User: The target is UniProt Q54MT0, possibly one domain of it: MRPISLRLHERPITQVLFNREGDLLFVAAKDKLVSLWYTTNGERIGSYQCGGVVYSIDVSQDSKYLITASADAKARVWDVSSGRQLDSTDFEVSARSIEFSQGDKQILVVTDQVMGCQAKIHVFDFDKDEVRKLNKSYTLPSPQCKITQATWGPLNKTIFASCEDGAVRIYCTEKRELIKTILDHNKLVTRIEWTKHRIMFMTCSKDGTAKLYDTKTLKLLRTFDTGRPINAAGISPLKPHVILGGGQSAESVTTTKVDASQFKVRFFHIVYGEELGGLIGHIGPVHSICFTPDGKTFATGGEEGLVQVNHLDESYFEFDDDLVYNPPVQH

The starting nanobody, numbered sequentially, is: QVQLVESGGGLVQPGGSLRLSCAASGFTFSKYAMTWVRQAPGKGPEWIAIIFSGGSTMYDDSTKGRFTISRDNAKNTLYLQMTSLKPEDTALYYCAKESWTYDESGQYEFDYRGPGTQVTVSS

The two are predicted to dock like this:
Amino acid sequence: MRPISLRLHERPITQVLFNREGDLLFVAAKDKLVSLWYTTNGERIGSYQCGGVVYSIDVSQDSKYLITASADAKARVWDVSSGRQLDSTDFEVSARSIEFSQGDKQILVVTDQVMGCQAKIHVFDFDKDEVRKLNKSYTLPSPQCKITQATWGPLNKTIFASCEDGAVRIYCTEKRELIKTILDHNKLVTRIEWTKHRIMFMTCSKDGTAKLYDTKTLKLLRTFDTGRPINAAGISPLKPHVILGGGQSAESVTTTKVDASQFKVRFFHIVYGEELGGLIGHIGPVHSICFTPDGKTFATGGEEGLVQVNHLDESYFEFDDDLVYNPPVQH
Amino acid sequence: QVQLVESGGGLVQPGGSLRLSCAASGFTFSKYAMTWVRQAPGKGPEWIAIIFSGGSTMYDDSTKGRFTISRDNAKNTLYLQMTSLKPEDTALYYCAKESWTYDESGQYEFDYRGPGTQVTVSS
């Protein structure tokens, strides 16, 4: 399979994201820009310019609204089709993570922890029919450590926060309080990814592992150990497959000792635990992976600013042949 | 060098129709997405529509259903068919090679665009 390469950004990619239809690809980067691309052929549609590094993005289910979280301490709402900024709100510190609730009625924002300011998890009402799109907010009790991401749990009844201390912290949205802490990683948790319908979730960590959990019971089902920091996972909605990506910071790589294999994305079967294959293409750490909702395309974004769009072929759908079940690793 | 020349503007009554043309040269027209943008007096630039090299289209909500973007790759020409015109459609209309960038200050940026053609809708 031969990827489409998108080479607009010259600074690290922070997130790649498909819309619900899968025909649009959004790319956020440290160059303060979100770019918009047509998935099928990789043609650029437009760009959204922020005032600081864009750490996180999300798009509404109707594909009409883009939300951005950036280092200039703003969350912004954009009209996808026109590119116009519709609203913004200011924080005291950088906004690090942003996500629409299921149904697009609320927006979840994480702000950074710095000297003198605790990390906060903010919840806003989203009012698409009003001039002010971002309204009425509350915060959840601070975990008193840096939060890398917050994401809505099933039916918006919970919020999951991935934390720098290796914990995943789970909050009840109705009671607005912490209800569970999972401390299974020994280094920063970089990302939480959901399976289709949110029946399972996967955590990624700088400890070199990804861990799969049952959402209802919070029981650890499987550990995937890659031996290198994992920054991102893409979970296929079509096959029981996961794609893991990461690697060491680009600043630790020298011109005489470049090992591009550490930046390959690696495919695993979720049930059998077997590695299915890998793709080399990035020359720096992979920071974001996303599947289209139909599972036929995925995108990867790297430290070097490269985005690759992979349209999957029959060889991908044949990965499962001759697999042997491996028992889950309990840690 | 990239050249884009718009034509087909003019004065038209509300409810009327116009077809704008954009003659392109200096690049392989069939390989690039093409965009229509307009700017009304006292307003910032407004993106209208894009047509991709493969023929797929996207439209701004304000013109969807009334405007149709099309291209003739044999003639290196981009078109905008406008119907049901309203006074608020009065603007200078530009074609652009490739996509737009919309900055936080509300300004559109285009690397390659033409001089524009005036459309005036009044009774």

Reply: All structures and binding effects here are computed predictions, not experimental measurements.

User: What does E109Y do in the binder's CDR3?

Reply: The starting design has no reliable pose, so E109 has no assignable contacts. The variant fares just as poorly in silico, with no settled placement either.

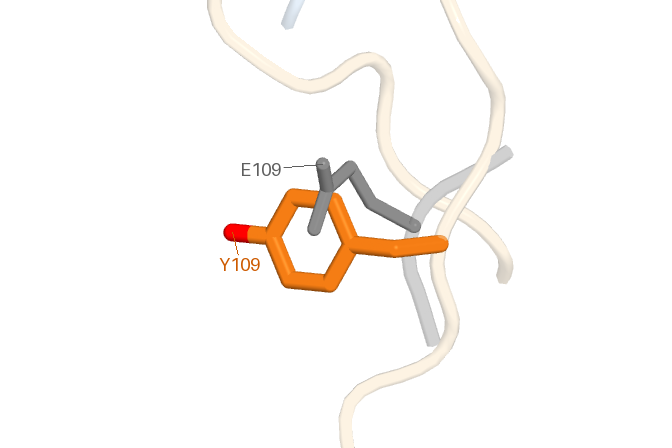
E109Y, with the old side chain gray and the new one orange; target residues, blue when shown, are too distant to draw. Dashes in these pictures mark polar contacts in a single prediction; only those that persist from model to model count as bonds in the text.

User: And W100Q, in the same loop?

Reply: W100 likewise has no defined partners yet. Predicted affinity stays equally poor, and the smaller, polar glutamine leaves the pose unresolved.

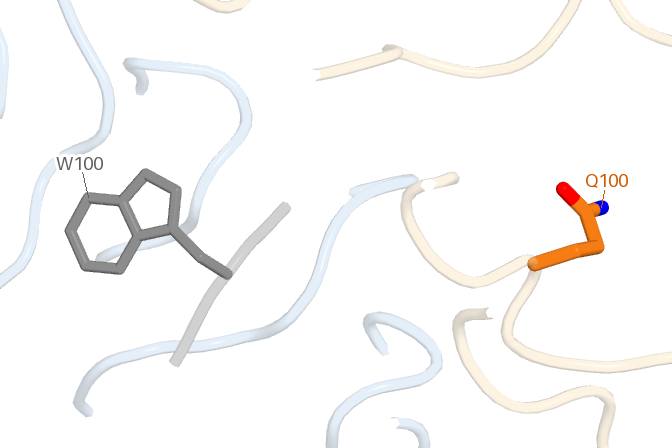
W100Q, with no target residue near enough to draw.

User: What about W100N?

Reply: This replaces the same unplaced tryptophan, and the prediction is no better. Neither amide yields a dependable pose, so the starting design remains the parent.

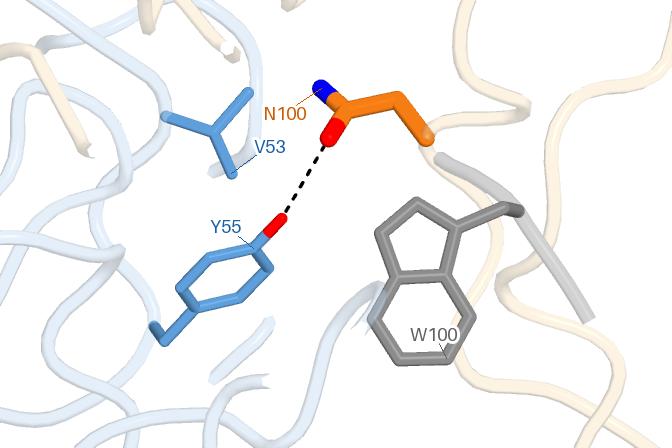
W100N, with target V53 and Y55.

User: What happens with E109Q?

Reply: The glutamate, still without defined contacts, becomes a neutral amide. This variant outperforms the parent by a wide margin in silico and replaces it. A pose emerges, although Q109 makes no consistent target contact. Removing the charge may help, but the contacts don't explain the gain.

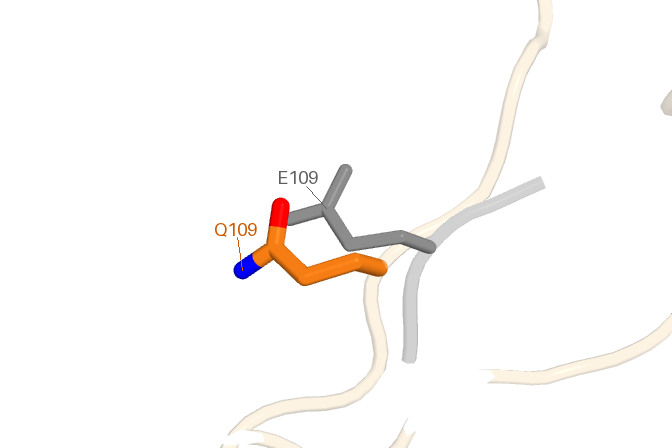
E109Q, with no target residue in drawing range.

User: How about S53H, Y102S and Y108D together?

Reply: In CDR2, S53 hydrogen-bonds to target E43. In CDR3, Y102 pairs backbones with target S47 and Q49 and lies against G83, R84 and Q85, while binder Y108 bonds to the target's S82 backbone and touches R84. Predicted affinity is far lower, and the pose becomes unreliable. Losing two aromatic rings plausibly hurts, though no edit is isolated.

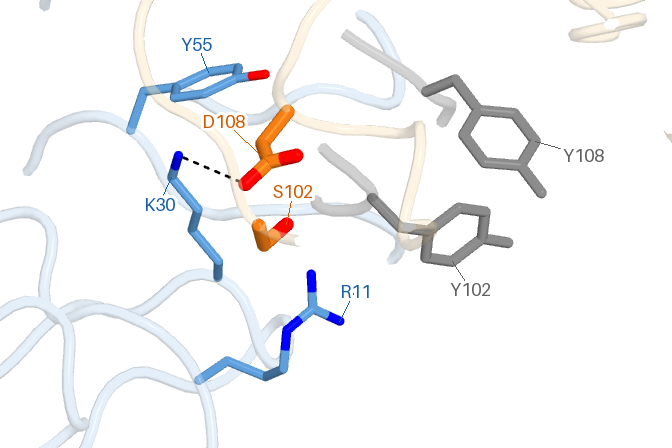
Y102S and Y108D, with target R11, K30 and Y55.

User: And G54N, E98S and Y102L?

Reply: G54 grazes target E43, E98 grazes target R44, and Y102 has the contacts just described. The trio badly underperforms in silico, with no trustworthy pose. Both this round and the previous one remove Y102, suggesting that its ring matters, but the accompanying edits could also be responsible.

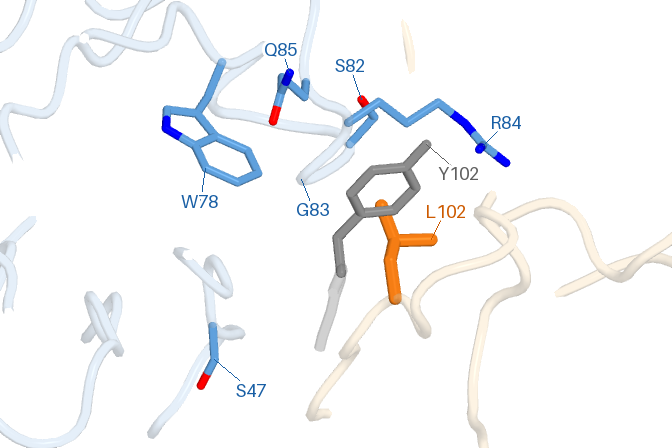
Y102L, with target S47, W78 and S82 through Q85.

User: What do I50T, S56Y and Q109E do?

Reply: I50 and Q109 have no lasting target contacts, and S56 only brushes target Y38. Predicted affinity is higher, making this the parent. The new residues touch the target no more than the old ones. Elsewhere, framework D60 gains a salt bridge to target R84, while binder Y102 and Y108 lose packing against target Q85 and R84, respectively. The benefit may be an indirect shift in seating, and Q109 is evidently dispensable here.

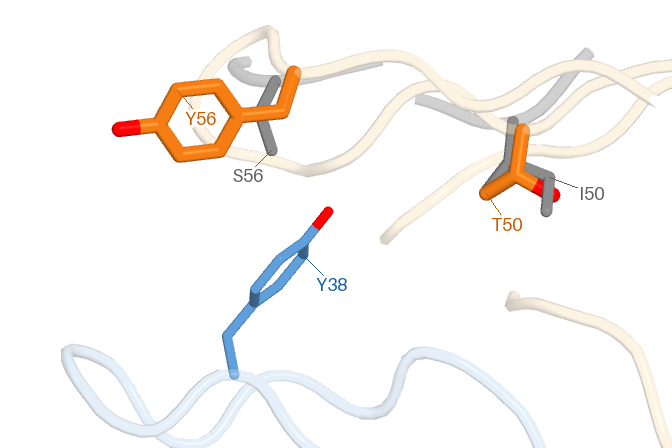
S56Y and I50T, with target Y38.

User: What about Y56S, T101E and E109T?

Reply: Y56 skims target Y38, T101 rests on target S47, and E109 has no regular partner. Predicted affinity is much lower, and no credible pose remains. A charge at 101, amid the backbone pairing, could be disruptive, though this round cannot separate the edits.

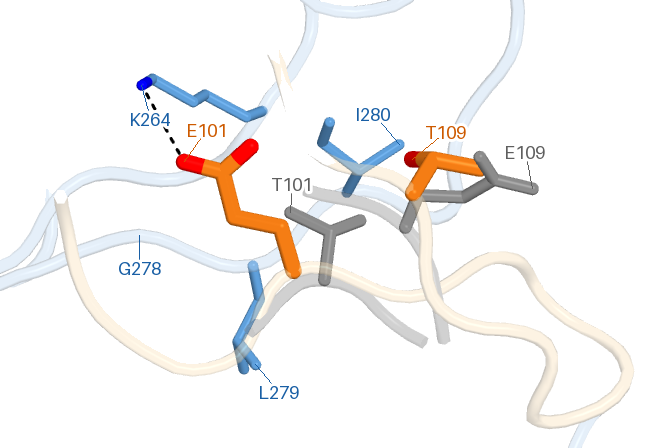
T101E and E109T, with target K264, G278, L279 and I280.

User: And Y56S with D103N and E104P?

Reply: Y56 and D103 lightly touch target Y38 and Q49, respectively. E104 sits against target G51, near the similarly negative D72. This combination outperforms the parent in silico and is carried forward. S56 and N103 keep those light contacts, while P104 settles against target Q49 and C50. Removing acidic groups may ease repulsion, and proline may stiffen the loop, but no single edit can take the credit.

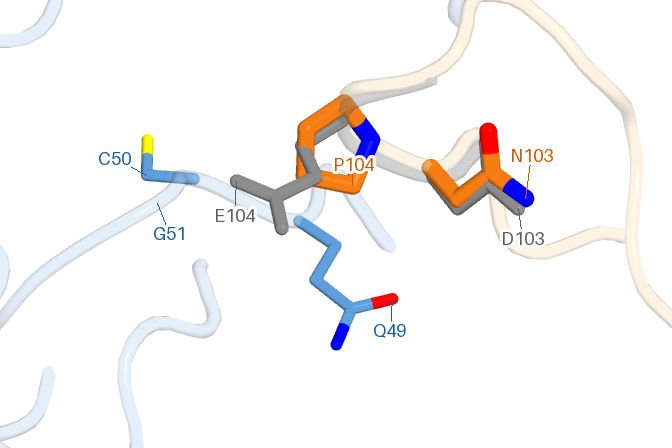
E104P and D103N, with target Q49, C50 and G51.

User: How do S99V and E109T fare?

Reply: S99 hydrogen-bonds through its backbone to target R44 and through its hydroxyl to the target's I45 backbone. E109 now just reaches target Q49. Predicted affinity is probably lower, so the parent stays. V99 leans on target R44, I45 and G46 without either bond, T109 has no persistent contact, and binder W100 loses its backbone bond to R44. The missing hydroxyl is a plausible cause.

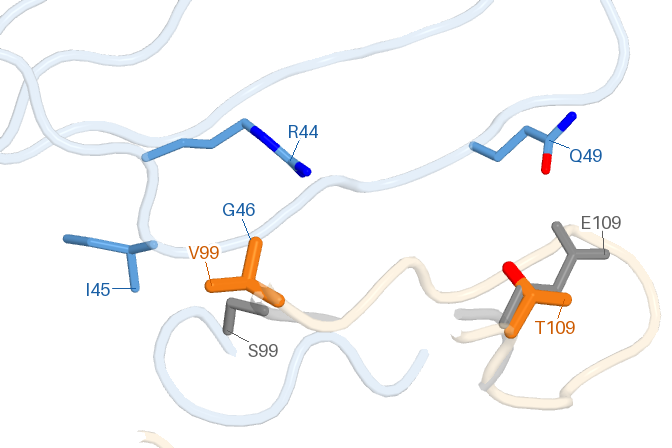
S99V and E109T, with target R44, I45, G46 and Q49.

User: What about T50I, S99T and E109T?

Reply: T50 has no stable target contact, S99 bonds to target R44 and I45, and E109 brushes target Q49. The variant slightly underperforms in silico. T99 keeps both bonds, adds another to R44 and rests against I45, which binder I50 also grazes; T109 has no steady partner. Binder W47 gains a bond to the target's S82 backbone, and W100 gains packing against target I45. However, D60 loses its salt bridge to target R84, perhaps outweighing these additions.

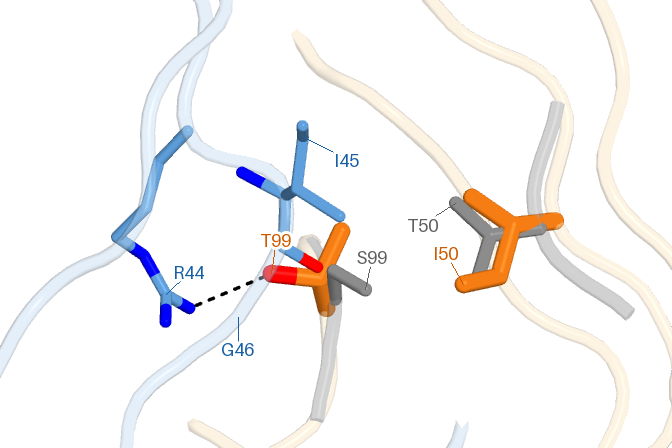
S99T and T50I, with target R44, I45 and G46.

User: And just S99T and E109T?

Reply: Again, S99 starts out bonded to target R44 and I45, with E109 skimming target Q49. Predicted affinity is essentially unchanged, and the parent stays. T99 preserves both bonds and adds packing, while T109 loses touch with Q49. Threonine resembles valine in shape, so its hydroxyl probably explains why it is tolerated. The comparison also points to T50I for the previous round's slight loss.

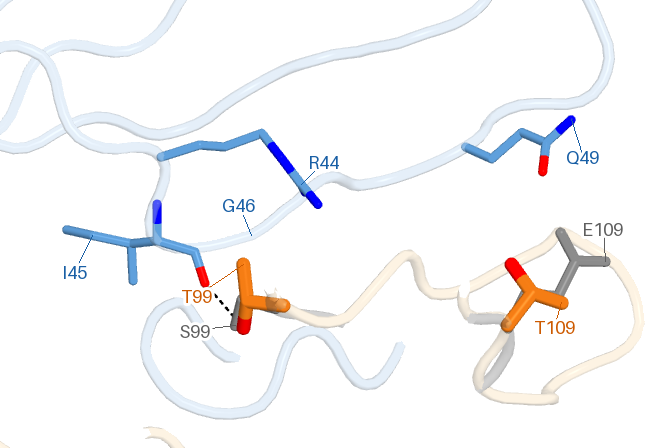
S99T and E109T, with target R44, I45, G46 and Q49.

User: What does Y108S do alone?

Reply: Y108 lies against target S82 and hydrogen-bonds to its backbone. The edit underperforms severely in silico, leaving no dependable pose. Serine retains a hydroxyl but probably lacks the reach and surface to hold this target loop.

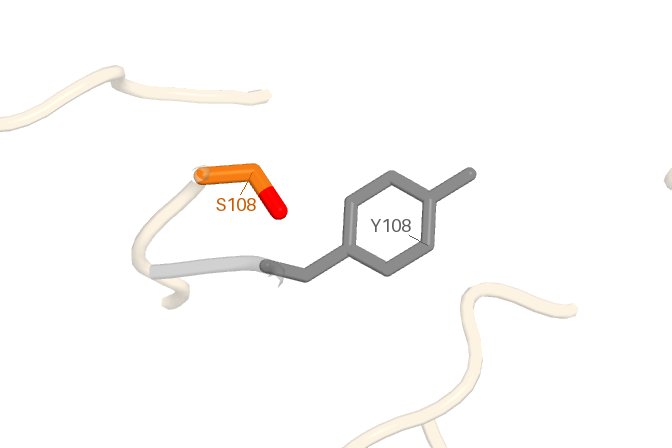
Y108S, with no target residue close enough to show.

User: And W100Q with T101H?

Reply: W100 bonds through its backbone to target R44 and S47 and nestles against G46, S47, Y48, S82 and G83. T101 also touches target S47. Predicted affinity is far lower, and the binder cannot be placed reliably. Losing the broad ring between the target's strand and loop is a likely cause, although T101H may contribute.

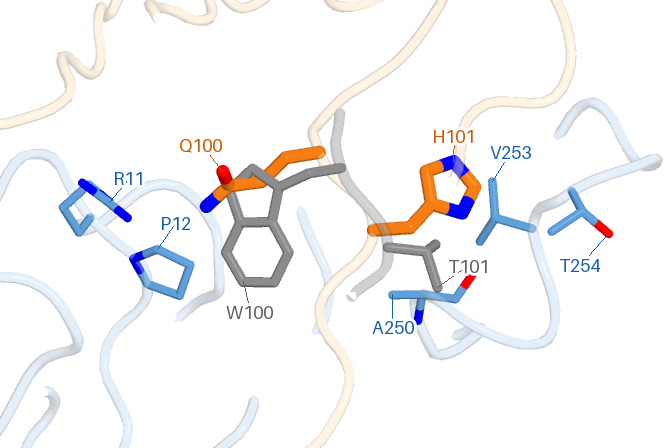
W100Q and T101H, with target R11, P12, A250, V253 and T254.

User: Which design is best overall, and what does this target want?

Reply: The round nine design, whose net edits are I50T, D103N and E104P, far outperforms the start in silico: QVQLVESGGGLVQPGGSLRLSCAASGFTFSKYAMTWVRQAPGKGPEWIATIFSGGSTMYDDSTKGRFTISRDNAKNTLYLQMTSLKPEDTALYYCAKESWTYNPSGQYEFDYRGPGTQVTVSS

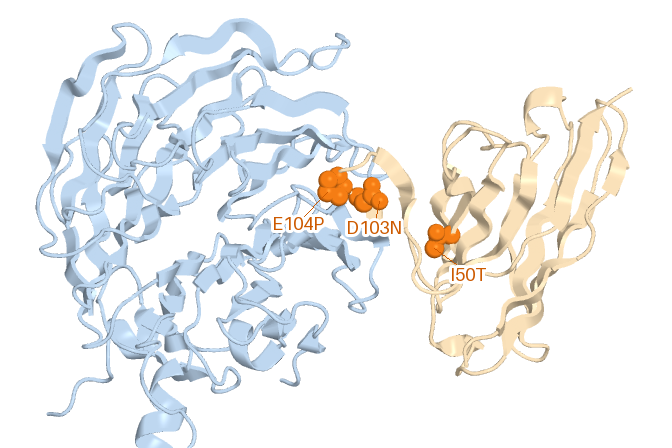
The final complex, with the target pale blue, the binder pale orange and the side chains changed by I50T, D103N and E104P as orange spheres.

The predictions favor a CDR3 that runs along target R44 to Q49, pairing backbones through binder W100 and Y102. They favor aromatic side chains at 100, 102 and 108 against the target's S82 to Q85 loop, with the cleanest evidence at 108. A small hydroxyl-bearing residue suits 99, threonine suits 50 and 101, and neutral N103 and P104 appear to suit the region around target Q49.

In the modelled complex, binder F52 and M58 cover target I45, binder S53 bonds to target E43, and framework W47 and D60 meet target S82 and R84. The predictions argue against shortening Y108 to serine and, more tentatively, against removing the rings at 100 and 102, losing the hydroxyl at 99, placing acids at 101 or 104, or sacrificing the D60 salt bridge.